# Reading a Nanobody Interface, One Mutation at a Time

A helix tyrosine with open space around it is a demanding thing to bind: its ring wants company, and its hydroxyl wants a polar partner. One such tyrosine sits at the center of the site studied here. The target is an IscU-like domain protein from Mycoplasma; IscU proteins are scaffolds on which iron-sulfur clusters are assembled.

Target sequence: MIYQDLIYKLAFLDKFSSLLEEKEDLNLVDFKSCQHYISFQCELNPLIEKIKLSCKGCILFRASSNAICLEIEGKSKEEALKITKKFLDMLDGKYERAEEISEKYLELFWKFQYSTTRKECLKSGAQEILNYLLSK

The binder is a nanobody, numbered sequentially along the chain shown.

Starting binder sequence: QVQLVESGGGLVQAGGTLKLSCAASGSTSNIYQMAWYRQAPGKQRELVASILKFGGPKYADSVKGRFTISKDNAENTLYLRMNSLKPEDTAVYYCKALDWVNYEDYYYWGQGTQVTVSS

Folding the sequences together gives this model.
Amino acid sequence: MIYQDLIYKLAFLDKFSSLLEEKEDLNLVDFKSCQHYISFQCELNPLIEKIKLSCKGCILFRASSNAICLEIEGKSKEEALKITKKFLDMLDGKYERAEEISEKYLELFWKFQYSTTRKECLKSGAQEILNYLLSK
Amino acid sequence: QVQLVESGGGLVQAGGTLKLSCAASGSTSNIYQMAWYRQAPGKQRELVASILKFGGPKYADSVKGRFTISKDNAENTLYLRMNSLKPEDTAVYYCKALDWVNYEDYYYWGQGTQVTVSS
């Protein structure tokens, strides 16, 4: 499926990697999916910039975290909160049609709202990003 | 299901060359990553080199310029050519594969092959 390869590419996107995680990027192959780790940081001046993301976990967890970062880069805090919450709401089944999700990288994950186990992987990264933005 | 069998380890003098092989068998069409790890006595297992489905090879700093990872897709075999070997390269070398099936991560390890570099 064309979406599977694109999701894989998102999981290994290095655009947002921290400098320390970039030097240790070889650990991307050695982690186990049973433990999820995420560190999300950014600057607000006043738009979101200099995103640093460090993820360890299953491919879906990593992919969705990067996807959200791609959508919120360059946005205001308020817009980023709406985008991140839209992803969570989508996975909770609050939208009727995939076309309601205008964010290209979020729509990739539409089908996983129907998978109880997979949506939890996807939501954990999004929730941490949301929590960070709210604490600003 | 994926099975990995390493071979090519042995005793070699410092400055020497070895070529490790990892034969993959089973359902290999969903392998998205393959890698070589090593574990020296008293140390944690560390990544040596990797090949991603959509990317070039990556190397640990300690082996850059000396080691070359490659894959023969026709034979489903991963290789590690090790040049200019040092006593510090002494370790058990392991092959690892990430099999990504139906959006689930599955990791497979080989049994390992011993590399000993004498001075």

The central residue is the target's Tyr8. Around it on the helices lie Gln4, Asp5, Ile7, Lys9 and Phe12, with Ile59, Leu60, Phe112 and Arg118 nearby. All three binding loops of the nanobody (CDR1, CDR2 and CDR3) take part. In the starting model, binder residues Tyr32, Phe54 and Trp100 all rest against Tyr8, and Gln33 hydrogen-bonds to it.

Nothing here is measured: the structures are modelled, and the effect of each mutation is inferred from how a structure prediction model scores the interface. Each design is compared with the parent, meaning the best design so far.

## 1. Lys96Arg

Binding-wise, the Lys96Arg variant is predicted to be essentially unchanged, and the parent stays. Lys96, in CDR3, forms a salt bridge with the target's Asp30. Arginine keeps the positive charge but gives up that salt bridge, hydrogen-bonding to the backbone of the target's Leu26 instead. Elsewhere, binder Gln33 loses its contact with the target's Phe12. One polar contact probably makes up for the other.

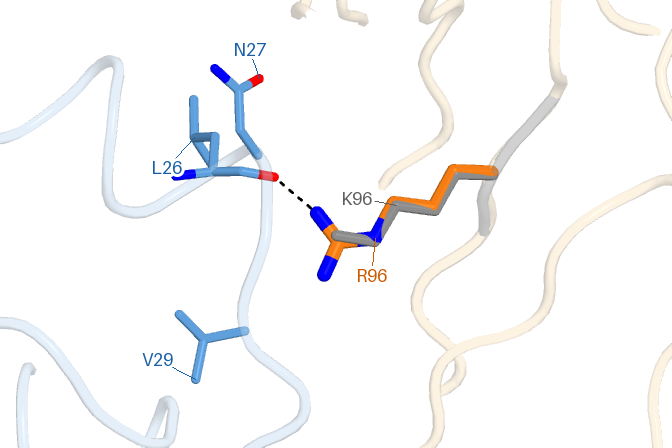
Close-up of Lys96Arg with target residues Leu26, Asn27 and Val29, the old binder laid onto the new pose; the old side chain is gray, the new one orange and the target's residues blue. Dashes in these pictures mark polar contacts in a single prediction; some don't hold up in repeat predictions, and the text doesn't count them.

## 2. Asp105Ile

It is Asp105Ile whose consequences are reported here: predicted binding worsens greatly, and the mutation is dropped. In the parent, Asp105 of CDR3 sits against the target's Cys58 and Ile59, and its side chain hydrogen-bonds to the backbone of Ile59. With isoleucine, the model finds no placement it trusts, so there are no new contacts to read. A likely reason is that isoleucine, purely hydrophobic, cannot replace the hydrogen bond.

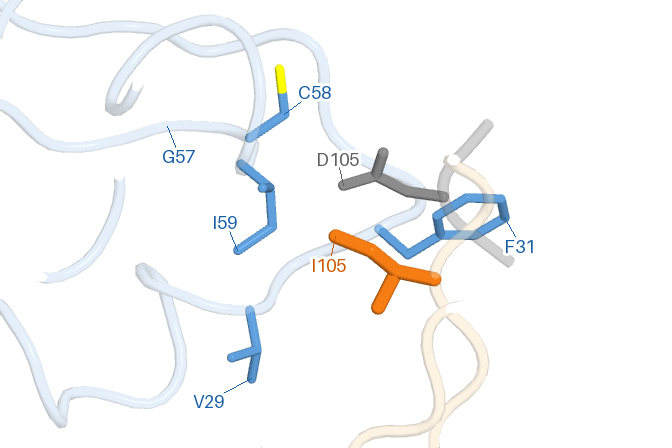
Close-up of Asp105Ile with target residues Val29, Phe31, Gly57, Cys58 and Ile59.

## 3. Tyr32Asp

Record for Tyr32Asp. Predicted outcome: a large loss of affinity, so the parent is kept. Tyr32, in CDR1, does several jobs at once. It hydrogen-bonds to the target's Gln4 and Asp5, lies against Gln4 and Tyr8, and makes a backbone hydrogen bond to Tyr8. Aspartate leaves the model without a dependable pose. The swap removes an aromatic ring and brings a negative charge toward the target's own Asp5; both probably hurt.

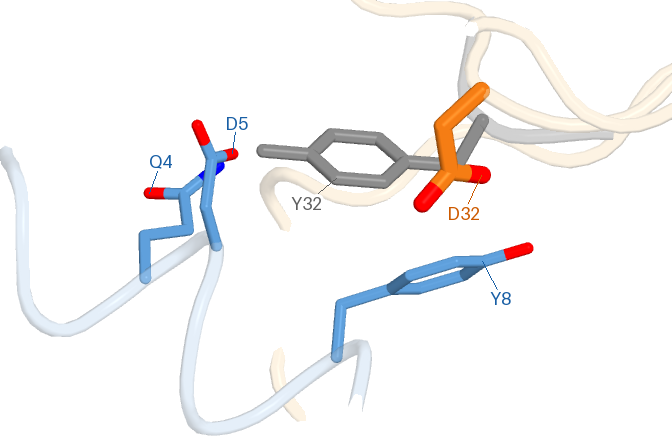
Close-up of Tyr32Asp with target residues Gln4, Asp5 and Tyr8, the variant laid onto the earlier design's pose.

## 4. Tyr59His

Entry for Tyr59His; relative to the parent, predicted binding holds about level, and the mutation is not carried forward. Tyr59 belongs to CDR2 but has no lasting contact with the target, and neither does the histidine that replaces it. A residue that does not touch the target has little direct say in binding, which fits the flat result.

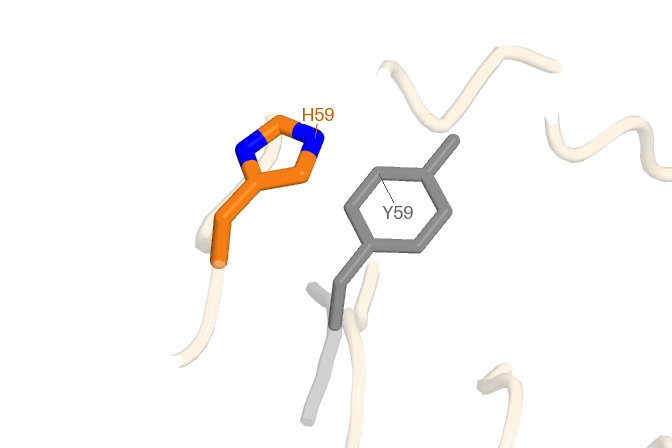
Close-up of Tyr59His, where no target residue is close enough to be drawn.

## 5. Tyr32Arg and Tyr103Ser

Binding-wise, the variant that joins Tyr32Arg to Tyr103Ser is severely impaired, according to the prediction. The parent stays. Tyr32 has the CDR1 role described above, bonded to Gln4 and Asp5 and resting on Tyr8. Tyr103, in CDR3, covers a largely hydrophobic patch of the target made of Gln4, Ile7, Leu60 and Phe112. Neither replacement is placed with confidence. Serine is too small to cover that patch, which may contribute, but this design alone cannot divide the loss between the two mutations.

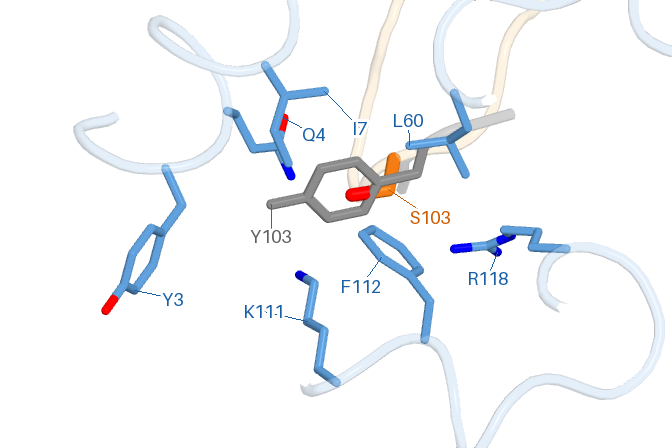
Close-up of Tyr103Ser with target residues Tyr3, Gln4, Ile7, Leu60, Lys111, Phe112 and Arg118.

## 6. Tyr32Arg

Here Tyr32Arg stands alone, and its consequence is that predicted binding worsens, plainly but less drastically than in the double mutant. The parent remains in place. Arginine looks sensible on paper: it forms a salt bridge with the target's Asp5, still touches Tyr8 and keeps the backbone hydrogen bond to it. But the surroundings suffer. Binder Gln33 loses its hydrogen bond to Tyr8, and binder Lys53 loses its own salt bridge with Asp5. The new charge pair seems to come at the expense of an old one, and the tyrosine's ring is gone as well. The larger loss in the double mutant suggests, without proving, that Tyr103Ser does harm of its own.

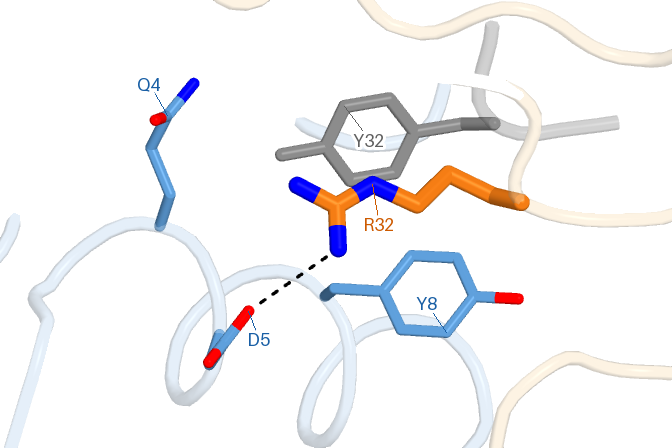
Close-up of Tyr32Arg with target residues Gln4, Asp5 and Tyr8.

## 7. Leu98Arg and Tyr107Leu

Record for Leu98Arg with Tyr107Leu. Predicted outcome: a large loss of affinity, and the parent is retained. Both positions are in CDR3. Leu98 sits against the target's Ile59, one greasy side chain on another, while Tyr107 only grazes Val29 and Phe31. The model gives no trustworthy position for either new residue. Putting a charged arginine where leucine met isoleucine is a plausible cause, but the two mutations are never separated, so the blame stays shared.

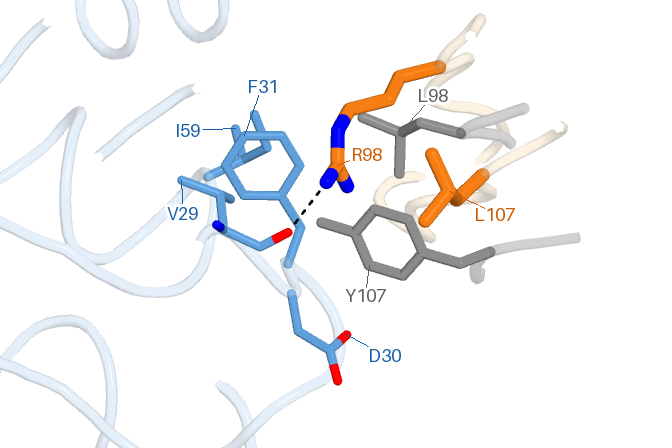
Close-up of Leu98Arg and Tyr107Leu with target residues Val29, Asp30, Phe31 and Ile59.

## 8. Asp105Glu

Entry for Asp105Glu; relative to the parent, predicted binding improves, and this design becomes the new parent. Glutamate keeps what aspartate had: contact with the target's Cys58 and Ile59, and the side-chain hydrogen bond to the backbone of Ile59. It also reaches Phe31. Elsewhere, binder Tyr103 gains a backbone hydrogen bond to Arg118, while Gln33 loses contact with Phe12 and Leu98 loses contact with Ile59. The likely benefit is length: one more carbon extends the contact while the acid group is preserved. Set beside the failure of isoleucine, this points to an acidic side chain at 105.

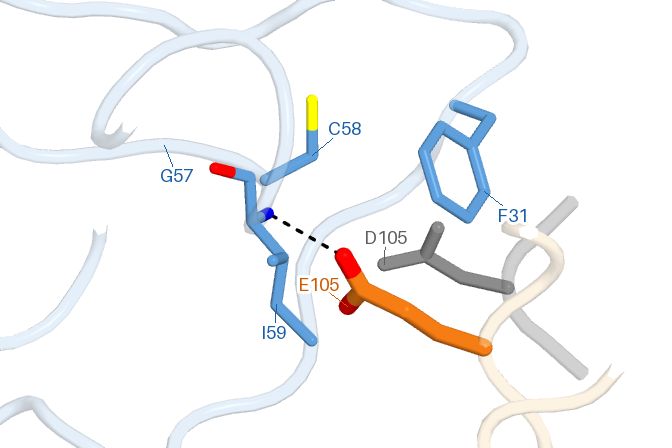
Close-up of Asp105Glu with target residues Phe31, Gly57, Cys58 and Ile59.

## 9. Leu52Asp

Binding-wise, the Leu52Asp variant is predicted to be improved, and it takes over as the parent. Leu52, in CDR2, rested on the target's Phe12 in the starting model, but in the current parent it has only slight contact with Tyr8. Aspartate hydrogen-bonds to Tyr8 and lies against it. Two backbone hydrogen bonds disappear elsewhere, from Tyr32 to Tyr8 and from Tyr103 to Arg118, yet the overall prediction still rises. The probable reason is that a polar side chain can satisfy the tyrosine's hydroxyl, which leucine cannot.

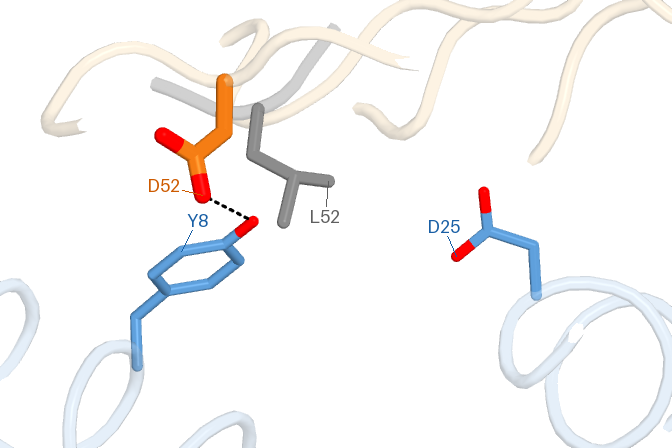
Close-up of Leu52Asp with target residues Tyr8 and Asp25.

## 10. Asp52Tyr and Phe54Glu

It is the pair Asp52Tyr and Phe54Glu whose consequences are reported here: predicted binding worsens greatly, and the parent holds its place. Both residues are in CDR2. Asp52 has its hydrogen bond to the target's Tyr8; the new tyrosine loses it and rests on Phe12 instead. Phe54 lies across Asp5, Tyr8 and Lys9, whereas glutamate makes only a faint contact with Lys9. The whole pose shifts. Tyr32 and Asn102 each gain a backbone hydrogen bond, to Tyr8 and Gln4 respectively, but Gln33 loses its bond to Tyr8. Losing the broad contact of phenylalanine probably matters, though the design cannot say how much belongs to each mutation.

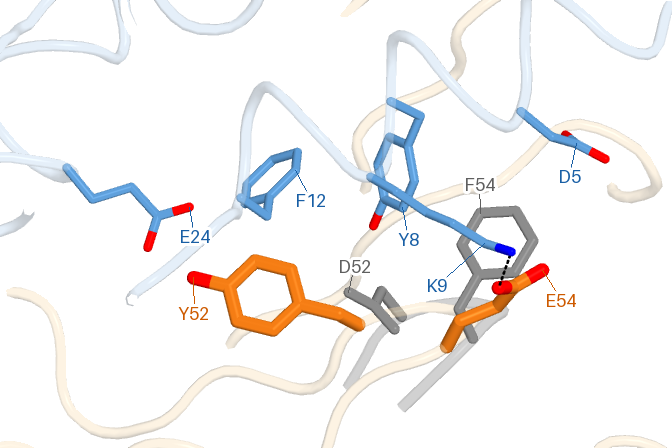
Close-up of Phe54Glu and Asp52Tyr with target residues Asp5, Tyr8, Lys9, Phe12 and Glu24.

## 11. Tyr106His

Record for Tyr106His. Predicted outcome: no real change in affinity, so the parent stays. Tyr106 is in CDR3 but makes no stable contact with the target, and histidine makes none either. Some neighbors do shift: Leu98 now meets Phe12, and Trp100 touches Leu60 and hydrogen-bonds through its side chain to the backbone of Gln4. These extra contacts bring no predicted gain, and the model does not show why. A longer list of contacts is not by itself a better interface.

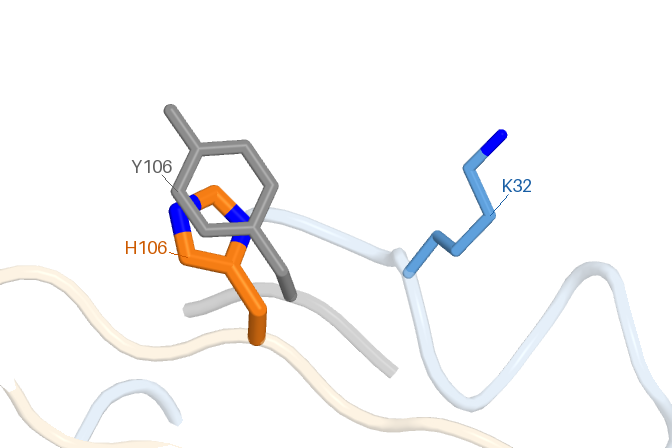
Close-up of Tyr106His with target residue Lys32.

## 12. Ala35Pro

Entry for Ala35Pro; relative to the parent, predicted binding persists at about the same level, and the mutation is set aside. Ala35 is in CDR1, without a steady contact to the target, and proline does not create one. Proline restricts the backbone, so it could have disturbed the loop that carries Tyr32 and Gln33. The prediction shows no such cost.

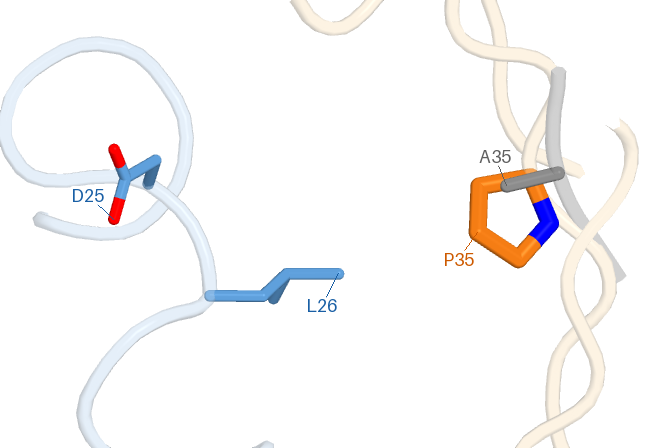
Close-up of Ala35Pro with target residues Asp25 and Leu26.

## 13. Val101Pro and Glu104Asp

Binding-wise, the variant carrying Val101Pro and Glu104Asp is predicted to be improved, and it becomes the parent. Both positions are in CDR3. Val101 only brushes the target's Gln4, and so does proline. Glu104 forms a salt bridge with Arg118, and the shorter aspartate keeps it. The pose as a whole shifts, but the contacts at these two positions hardly differ, so they do not explain the gain. Nor can it be credited to either mutation, since neither is tried alone. What can be said is that an acid at 104 still pairs with the target's arginine.

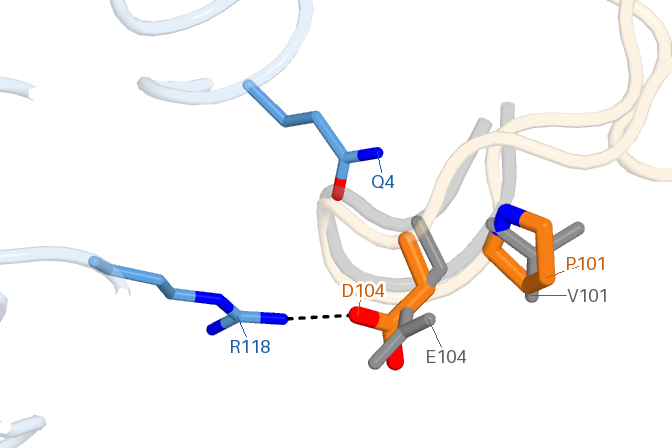
Close-up of Glu104Asp and Val101Pro with target residues Gln4 and Arg118.

## 14. Tyr32Asp and Asp52Ser

It is Tyr32Asp together with Asp52Ser whose consequences are reported here: predicted binding worsens greatly, and the parent is kept. In this parent, Tyr32 hydrogen-bonds to the target's Asp5 and lies against Asp5 and Tyr8, while Asp52 hydrogen-bonds to Tyr8. Neither new side chain is placed reliably. Tyr32Asp alone was already very damaging in the starting binder, probably because it sets an acid near Asp5 and removes the ring. It could account for much of this loss; the share due to serine remains unknown.

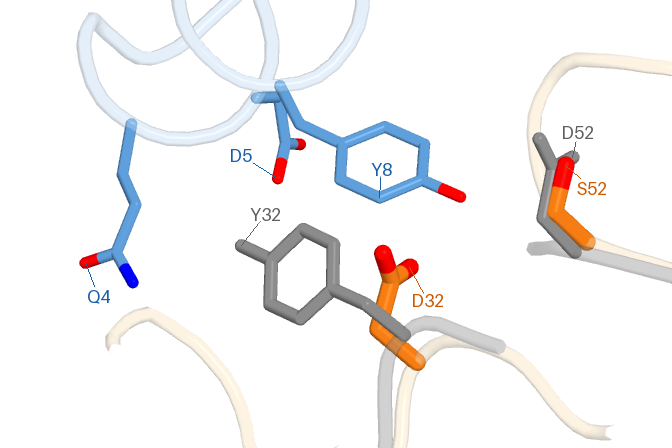
Close-up of Tyr32Asp and Asp52Ser with target residues Gln4, Asp5 and Tyr8, the variant laid onto the earlier design's pose.

## 15. Asp99Glu

Record for Asp99Glu. Predicted outcome: affinity about the same, and the parent stays. Asp99 lies in CDR3 between two contacting residues, Leu98 and Trp100, yet has no firm contact of its own. Glutamate keeps the charge, adds length and still finds no partner. Lengthening an acid can only help directly if there is something for it to reach.

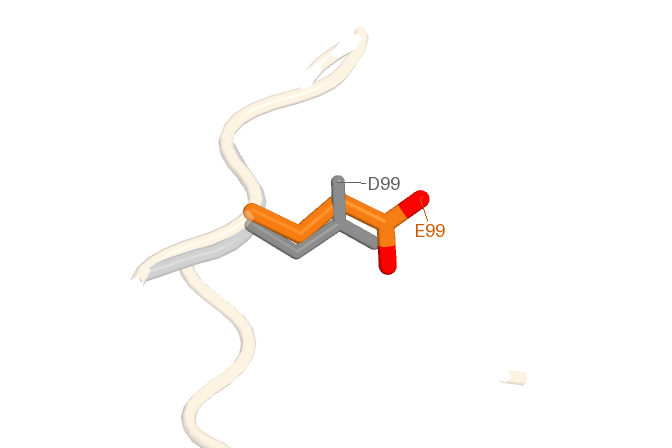
Close-up of Asp99Glu, the old binder laid onto the new pose, where no target residue is close enough to be drawn.

## 16. Gln33Trp

Entry for Gln33Trp; relative to the parent, predicted binding is about unchanged, and the mutation is not adopted. Gln33, in CDR1, hydrogen-bonds to the target's Tyr8. Tryptophan loses that bond and makes only light contact with Tyr8 and Leu26. The bond seems to contribute little here, or its loss is offset in a way the contacts do not reveal.

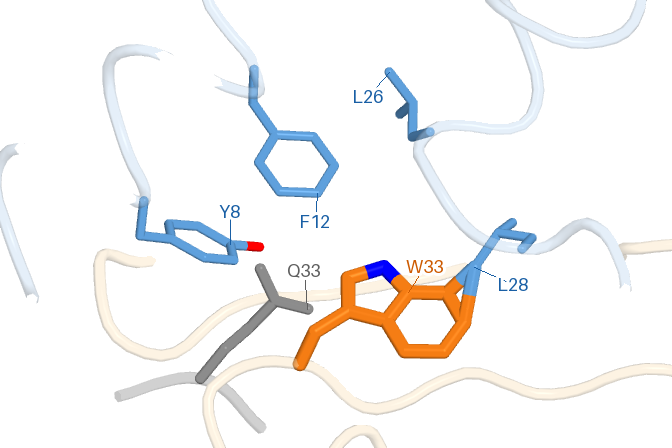
Close-up of Gln33Trp with target residues Tyr8, Phe12, Leu26 and Leu28.

## The best design and what this target wants

The best design is the one that brought in Val101Pro and Glu104Asp, on top of Asp105Glu and Leu52Asp. Its predicted binding is far better than that of the starting binder, and its interface is modelled with confidence.

Final binder sequence: QVQLVESGGGLVQAGGTLKLSCAASGSTSNIYQMAWYRQAPGKQRELVASIDKFGGPKYADSVKGRFTISKDNAENTLYLRMNSLKPEDTAVYYCKALDWPNYDEYYYWGQGTQVTVSS

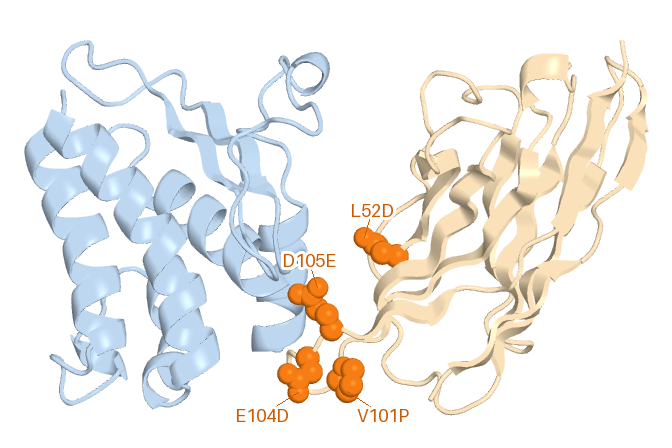
The whole final complex, with the target in pale blue, the binder in pale orange and the side chains that differ from the start as orange spheres.

Around Tyr8 and Asp5, the predictions favor a tyrosine at binder position 32, which supplies both a ring and a hydrogen bond. Aspartate there fares very badly, and arginine falls short even with a salt bridge to Asp5. Lys53 already answers Asp5 in the final model, although it is never mutated. At position 52 the predictions favor aspartate over leucine, as a polar partner for Tyr8; tyrosine and serine appear only in failing pairs, so their own effects are uncertain. Phe54 gives broad contact, and replacing it with glutamate looks unwise, with the same reservation.

In CDR3, the predictions favor an acid at 105, glutamate above aspartate, and disfavor isoleucine. An acid at 104 suits the target's Arg118. Large, mostly hydrophobic side chains at 98, 100 and 103 cover the patch around Ile7, Ile59, Leu60 and Phe112. Arginine at 98 and serine at 103 both appear in poor designs, though never alone, and Trp100 is untested.

Positions 35, 59, 99 and 106 make no steady contact, and the single mutations tried there change little. Position 33 also tolerates its one replacement, despite losing a hydrogen bond. The predictions therefore favor spending effort where side chains meet the target, matching charge and polarity there, and not trading an aromatic contact for a lone salt bridge.